The site on this DUF3237 domain-containing protein from Nitrososphaerota posed a mixed chemical problem. Nonpolar side chains lay among polar loops, so a binder had to cover greasy surface while compensating the polar groups it shielded from water.

Target: MGLGEKLFEEVGKITNFKVVKVHPLEGITTEISFASDVRGIGRFPSGKNLASGTMTRYPHGIIDATWQGTLTTENDEQFVWWSHEKGKVLQGGKINGLNIVTGFTNSQNLSWMNTLIIVVELAASVNSDEFCAVAYEWSEKDG

Starting minibinder: MTREEFIKGQKEQLELLIKETEEYIEEKKKEKESSSNPEKIQAEIEFLESNLELLKQQLKELE

A model of the two together, with the target as the first chain:
């Protein structure tokens, strides 16, 4: 039934990419890495994220990607995560994306995160190596 | 990587895809001349030409 509580805000930077495929019908596929700062809201922890993934940009402007990474919290706890992204290149080179994220941690303090489904709204641009995002808990019930 | 390196990479990949799409369109035009179903190939060409226009617009926005 929609999004629940806001979990974090994120600001990140592309640290590397490599074109691995170019095809007129299948678009451009790249391997990408990024680093980001996560500002937790409520009980979600703040920390730093290191990630990599594979992104395909189709000629008609749809983006399809998979990502994986590790959030290292300010208390030196680890949350290992993975996601799928759908996105769109809009007029002006803006990129809006939506990620569905799940992950895992061995931290007892963060064990509640092991059952989260996280929805991340991403804003990026073809003209910038920086991006920002806002994340919400996916929930079918009013809280 | 620097922002300048990122933009250069973005531009290069779009330029390559544009070139590849233009060449593929020409191949499809030749294929249409001997096809048993030229209407289908023409629809494919029109799709590719629409994609090409979008790609050129995206490249222009990097400048």
């Amino acid at each position: 039934m929609g999004l629940g509580e806001k979990l974090f805000e994120e600001v990140g930077k592309i640290t590397n990419f490599k074109v691995v495929k170019v095809h007129p019908l299948e678009g451009i596929t790249t391997e990408i890495s990024f680093a980001s700062d996560v500002r937790g809201i409520g009980r979600f922890p703040s920390g730093k994220n290191l990630a990599s993934g594979t992104m395909t940009r189709y000629p008609h402007g749809i983006i399809d990607a998979t990502w994986q990474g590790t959030l290292t919290t300010e208390n030196d706890e680890q949350f290992v995560w993975w996601s799928h992204e759908k996105g769109k290149v809009l007029q002006g080179g803006k990129i809006n994306g939506l990620n569905i994220v799940t992950g895992f941690t061995n931290s007892q303090n963060l064990s509640w995160m092991n059952t989260l489904i996280i929805v991340v709204e991403l804003a990026a641009s073809v003209n910038s190596d920086e991006f920002c995002a806002v994340a919400y808990e996916w929930s079918e019930k009013d809280g | 990587m620097t922002r300048e390196e990122f933009i250069k990479g973005q531009k290069e990949q779009l330029e390559l895809l544009i070139k590849e799409t233009e060449e593929y369109i020409e191949e499809k035009k030749k294929e249409k001349e001997s096809s048993s179903n030229p209407e289908k190939i023409q629809a494919e060409i029109e799709f590719l030409e629409s994609n090409l226009e979008l790609l050129k617009q995206q490249l222009k926005e990097l400048e």

The binder had 63 residues and two helices. None of these designs was made or assayed; all structures and binding effects are predictions. Each step edited the parent sequence, meaning the best design up to that point.

## Step 1: position 17

L17->E, in helix 1, was predicted to leave binding about the same and was not kept. Like leucine, glutamate lay against target V22, G27 and I28. Its methylenes may have supplied enough nonpolar surface while the charge stayed solvated.

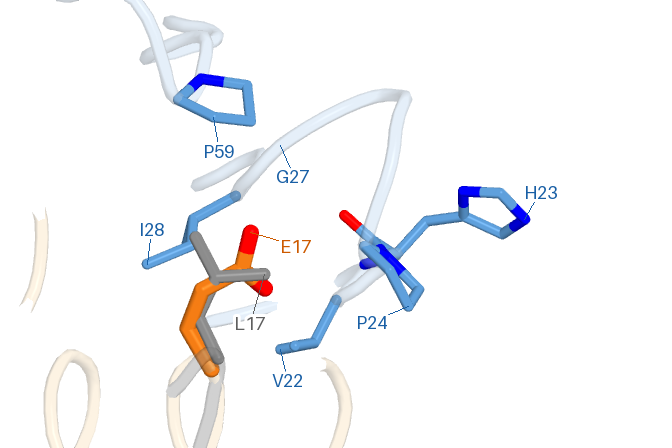
L17->E near target V22, G27 and I28, with the old side chain gray, the new one orange and target residues blue. These views use one predicted model apiece and draw its polar contacts as dashes; a bond that most other predictions lack is treated as absent in the text.

## Step 2: positions 17 and 61

L17->A with E61->G was computed to be roughly neutral, so the parent sequence stood. Alanine retained only target I28, and glycine in helix 2 gave up hydrogen bonds to the target's G92, G93 and N127. The contacts did not explain why these losses were tolerated.

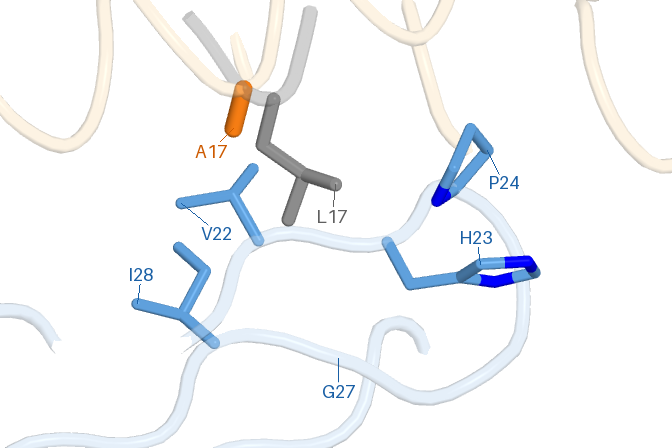
L17->A beside target V22, G27 and I28.

## Step 3: position 6

F6->K, in helix 1, was expected to hurt binding and was dropped. The ring had nestled against target I14, F17, S128 and D129, whereas the variant could not be placed reliably. A flexible, charged chain was probably poor cover for the nonpolar part of that patch.

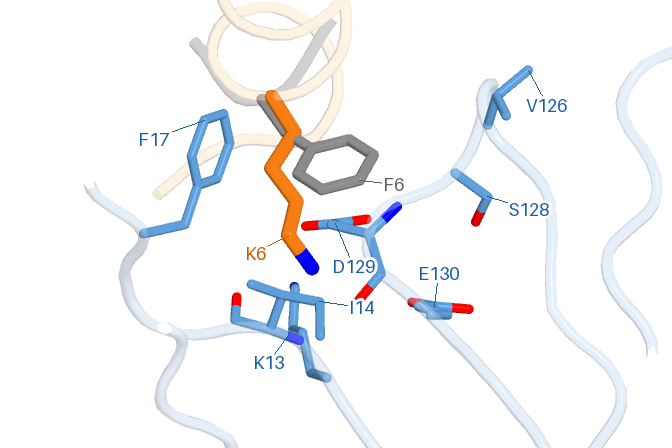
F6->K, overlaid on the parent sequence's pose, near target I14, F17, S128 and D129.

## Step 4: position 13

With Q13->K in helix 1, the design was predicted to bind worse and was set aside. Glutamine had rested on target V19 and I28; with lysine, the binding geometry was uncertain. Desolvating a charge beside those aliphatic residues may have been costly.

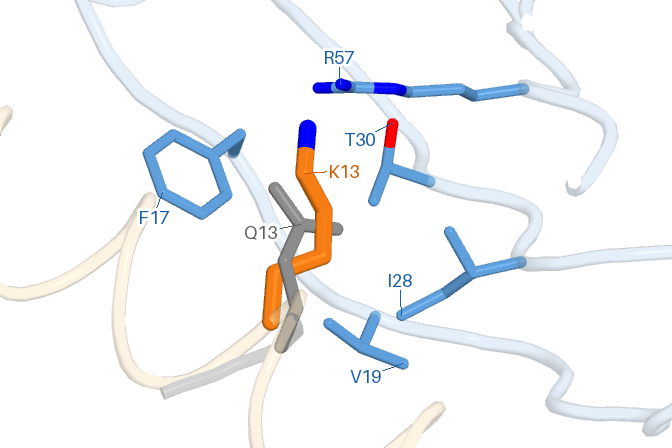
Q13->K near target V19, I28 and R57.

## Step 5: positions 54 and 63

L54->S with E63->Q was computed to be favorable, and both entered the parent sequence. In helix 2, leucine had only grazed target P59 and H60, while serine hydrogen-bonded to the P59 backbone. The previously unengaged terminal residue now met target N127 and formed a hydrogen bond through its own backbone. Binder Q58 also bonded to the target P59 backbone, and binder L17 reached target H23. Better polar pairing plausibly helped, though neither edit was isolated.

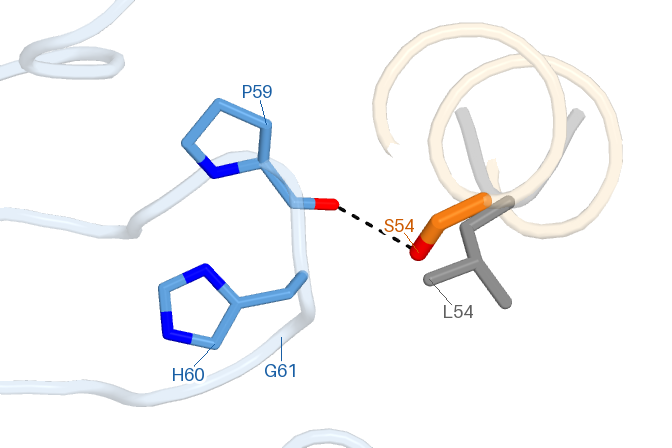
L54->S beside target P59, H60 and G61.

## Step 6: positions 3 and 63

R3->K with Q63->M made little predicted difference and was not retained. Lysine, early in helix 1, lost arginine's hydrogen bond to the target N127 backbone. Methionine preserved the terminal contacts with N127, consistent with a main-chain bond needing no particular side chain.

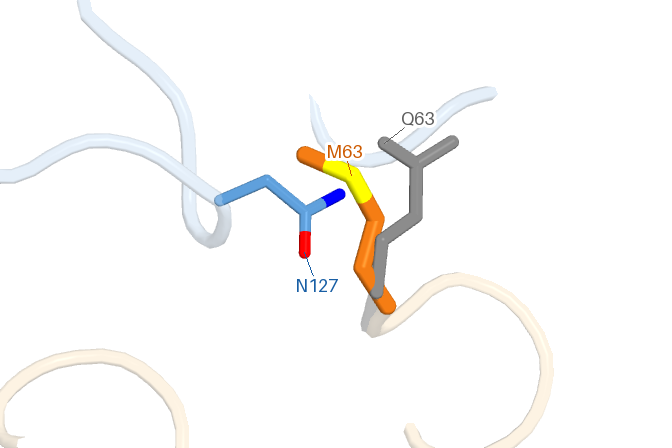
Q63->M next to target N127.

## Step 7: positions 6 and 14

F6->I with L14->K, both in helix 1, was computed to be strongly unfavorable and was discarded. No dependable complex emerged. Since leucine had only brushed target I28 and R57, losing the ring beside target F17 seemed the likelier cause, but lysine might also have repelled R57.

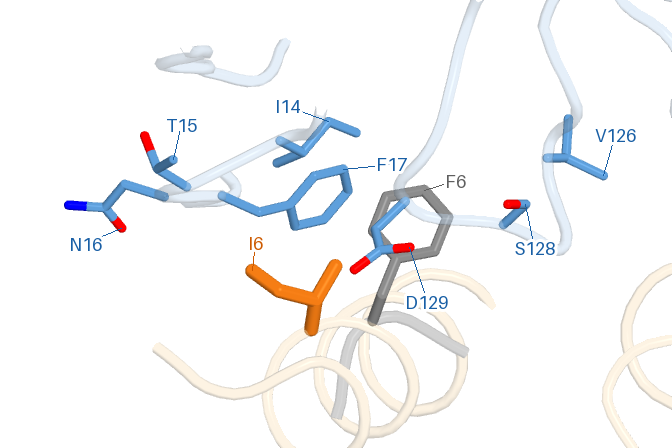
F6->I near target I14, F17 and S128.

## Step 8: position 13

Q13->F was predicted to bind far worse and was dropped. Glutamine's fit against target V19 and I28 gave way to an unresolved binding mode. Since lysine had also fared poorly, the position may have needed glutamine's particular size and neutral polarity.

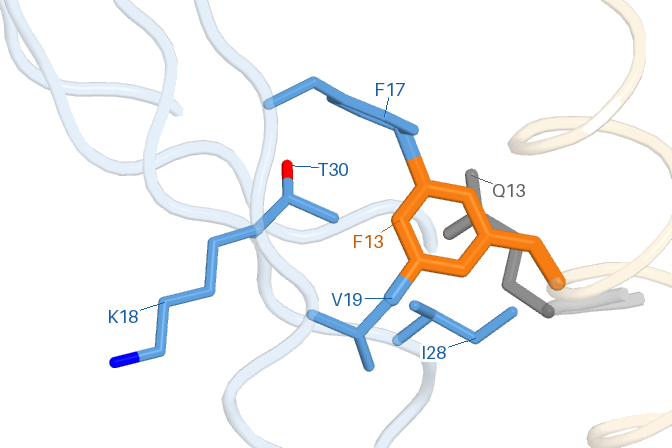
Q13->F near target F17, V19 and I28.

## Step 9: position 62

L62->V, in the C-terminal loop, was expected to help binding greatly and was carried forward. Both side chains leaned on target V126, but binder F6 now reached V126 too, and binder Q10 hydrogen-bonded to target R57. The shorter side chain may have let helix 1 settle closer.

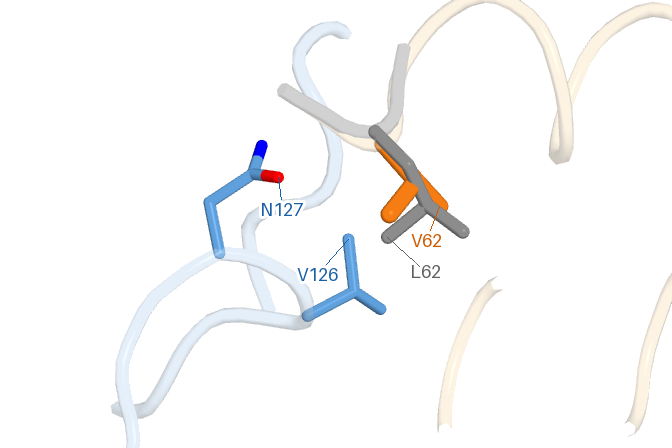
L62->V beside target V126 and N127.

## Step 10: positions 7 and 10

I7->L with Q10->V, in helix 1, was expected to hurt badly, and neither was kept. Leucine maintained the contact with target N127. Valine could not hydrogen-bond to target R57 and scarcely reached target V126, which binder F6 also lost. That pointed toward position 10 without isolating it.

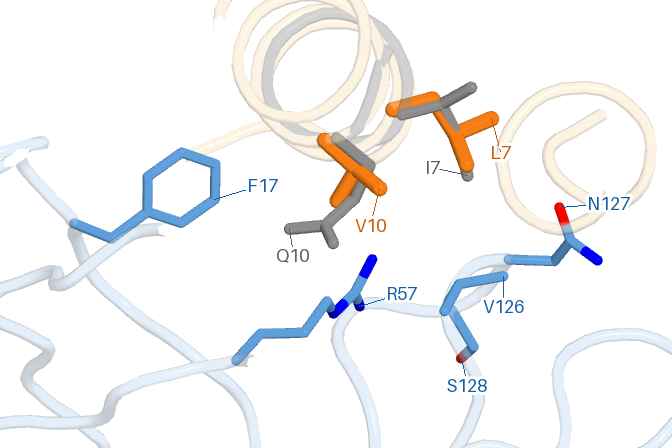
Q10->V and I7->L near target R57, V126 and N127.

## Step 11: positions 20 and 55

The variant carrying E20->V and L55->V was predicted to bind better and became the parent sequence. In helix 1, position 20 shifted from target V22 to P24, which binder T21 also met. Position 55 in helix 2 stayed on target P59, while binder N51 lost a hydrogen bond to target H60. Nonpolar cover for P24 may have outweighed that loss, though credit belonged to the pair.

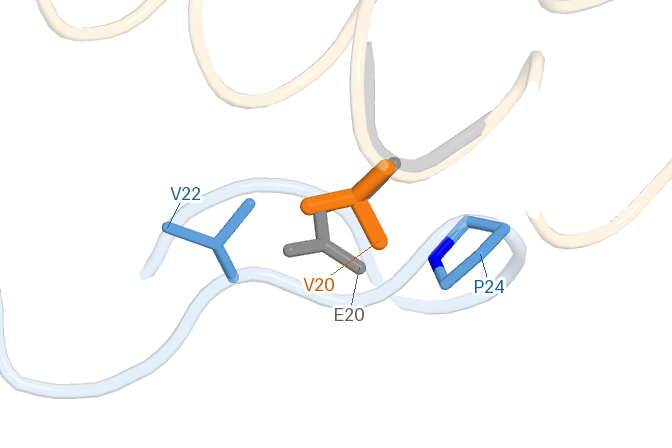
E20->V beside target V22 and P24.

## Step 12: position 63

Q63->N left predicted binding essentially level and was not adopted. The backbone hydrogen bond to target N127 survived, but the packing there lapsed, as did the bond from binder E61 to target G92. Neither appeared essential.

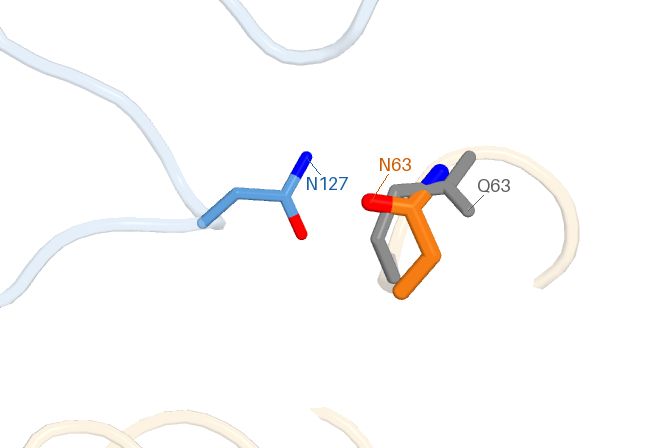
Q63->N next to target N127.

## Step 13: positions 3 and 14

R3->I with L14->F was computed to be about neutral, leaving the parent sequence unchanged. Isoleucine traded the hydrogen bond to target N127 for contact with S128 and D129. Phenylalanine lay more fully against target R57, and binder V20 gained target V22. Gains and losses may have cancelled.

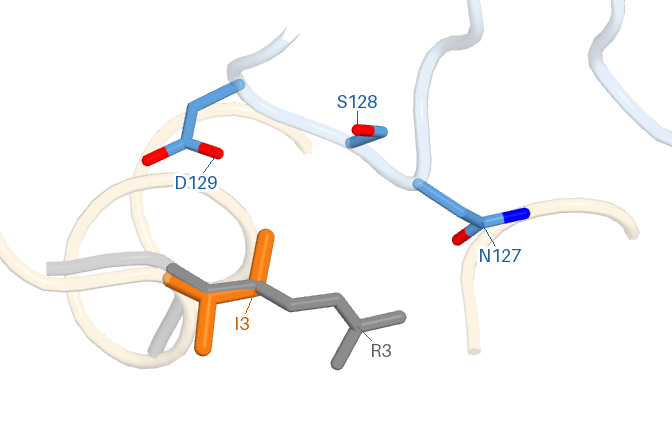
R3->I near target N127, S128 and D129.

## Step 14: position 61

E61->D, at the end of helix 2, was expected to help and was kept. Aspartate held the hydrogen bonds to target G92 and N127 but let go of Q91 and G93, while binder Q10 gained contact with target V126. A shorter acid perhaps fitted this loop with less strain.

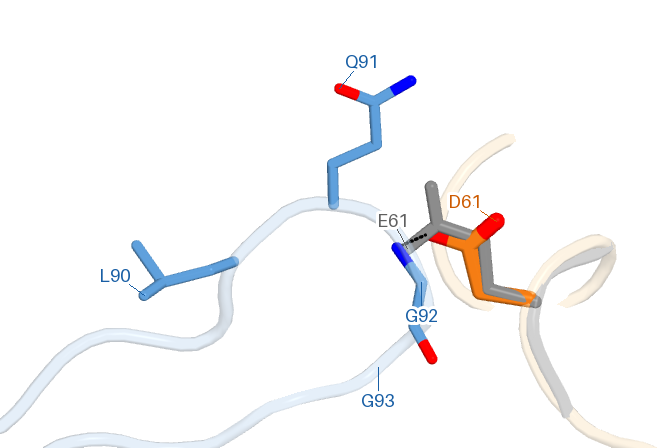
E61->D beside target Q91, G92 and G93.

## Step 15: position 51

For N51->G, in helix 2, predicted binding hardly moved, and asparagine stayed. Contact with target P59 gave way to a hydrogen bond from glycine's backbone to target H60, which binder F47 also reached. These gains may have offset glycine's low helix propensity.

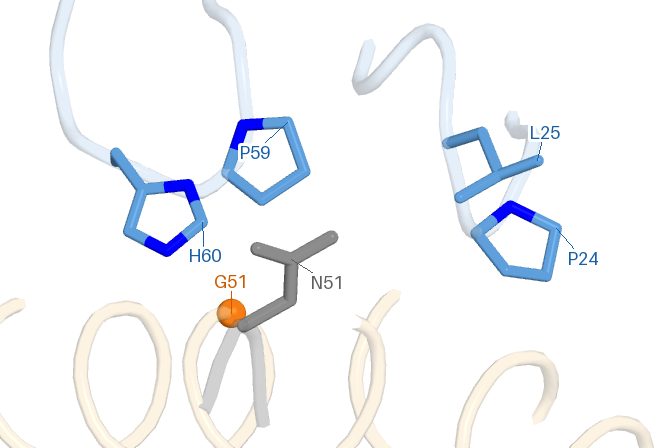
N51->G near target P59 and H60.

## Step 16: position 46

E46->D was computed to have little effect and was passed over. Neither acid at this helix 2 position made lasting contact with the target, which probably explained the result.

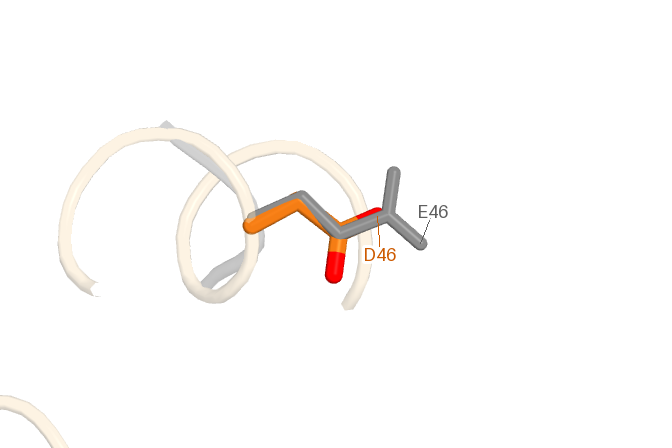
E46->D, with no target residue close enough to draw.

## Step 17: position 10

Q10->W was computed to be unfavorable and was rejected. Tryptophan spread across target R57, I95 and V126 but lost the hydrogen bond to R57. Extra surface apparently could not replace glutamine's amide, whose oxygen can accept a bond from arginine.

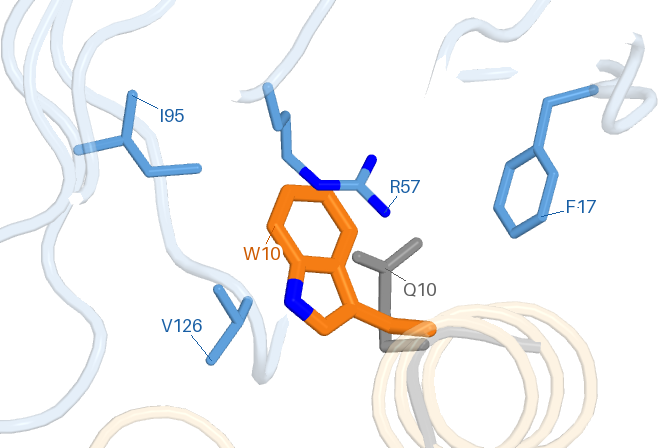
Q10->W among target F17, R57, I95 and V126.

## Step 18: positions 10 and 17

With Q10->H and L17->I, the design was predicted to bind much worse and was dropped. Glutamine had engaged target R57 and V126, and leucine target V22, G27 and I28; the variant had no trustworthy placement. Earlier tolerance at position 17 made histidine the likelier cause, though the edits were not separated.

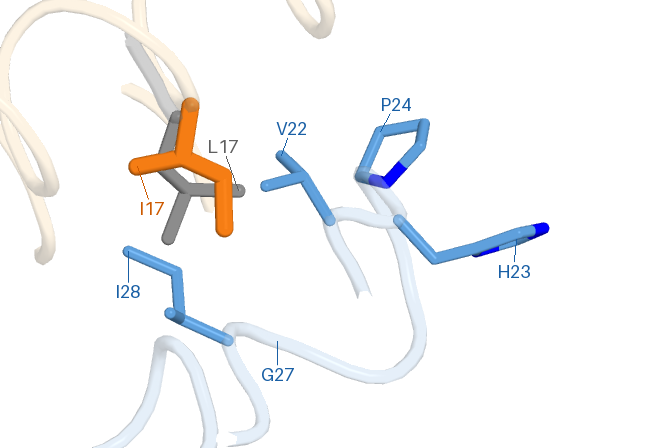
L17->I beside target V22, G27 and I28.

## What the predictions favored

The best design carried L54->S, E63->Q, L62->V, E20->V, L55->V and E61->D, and was predicted to bind far better than the start, in a confidently modelled complex.

Final sequence: MTREEFIKGQKEQLELLIKVTEEYIEEKKKEKESSSNPEKIQAEIEFLESNLESVKQQLKDVQ

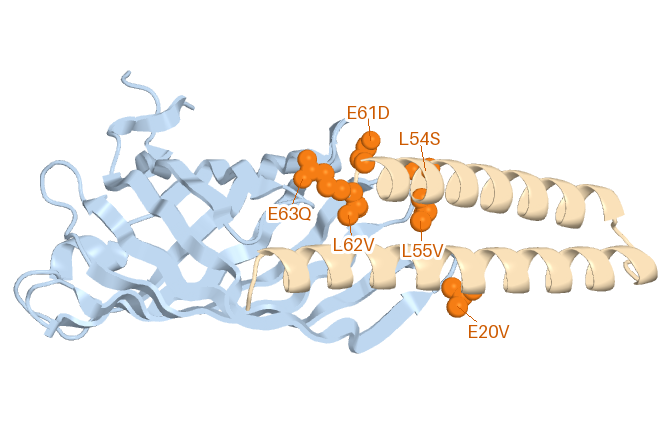
The final complex, with the target pale blue, the binder pale orange and side chains changed from the start as orange spheres.

On binder helix 1, the predictions favored aromatic F6 against target I14, F17 and V126, the Q10 amide bonded to target R57, and neutral Q13 over target V19 and I28. Near the binder's C-terminus, shorter side chains were preferred: nonpolar V62 on target V126 and acidic D61 at the target G92 backbone.

Paired edits supported small nonpolar residues at binder positions 20 and 55, against target P24 and P59 respectively, and a serine at 54 bonded to the P59 backbone. Binder position 63 held target N127 through its main chain and accepted several side chains; positions 3, 17, 46 and 51 also tolerated some change.

The predictions argued against giving up the binder's F6 ring, putting lysine or a bulky aromatic at position 13, or trading the Q10 hydrogen bond for more nonpolar contact.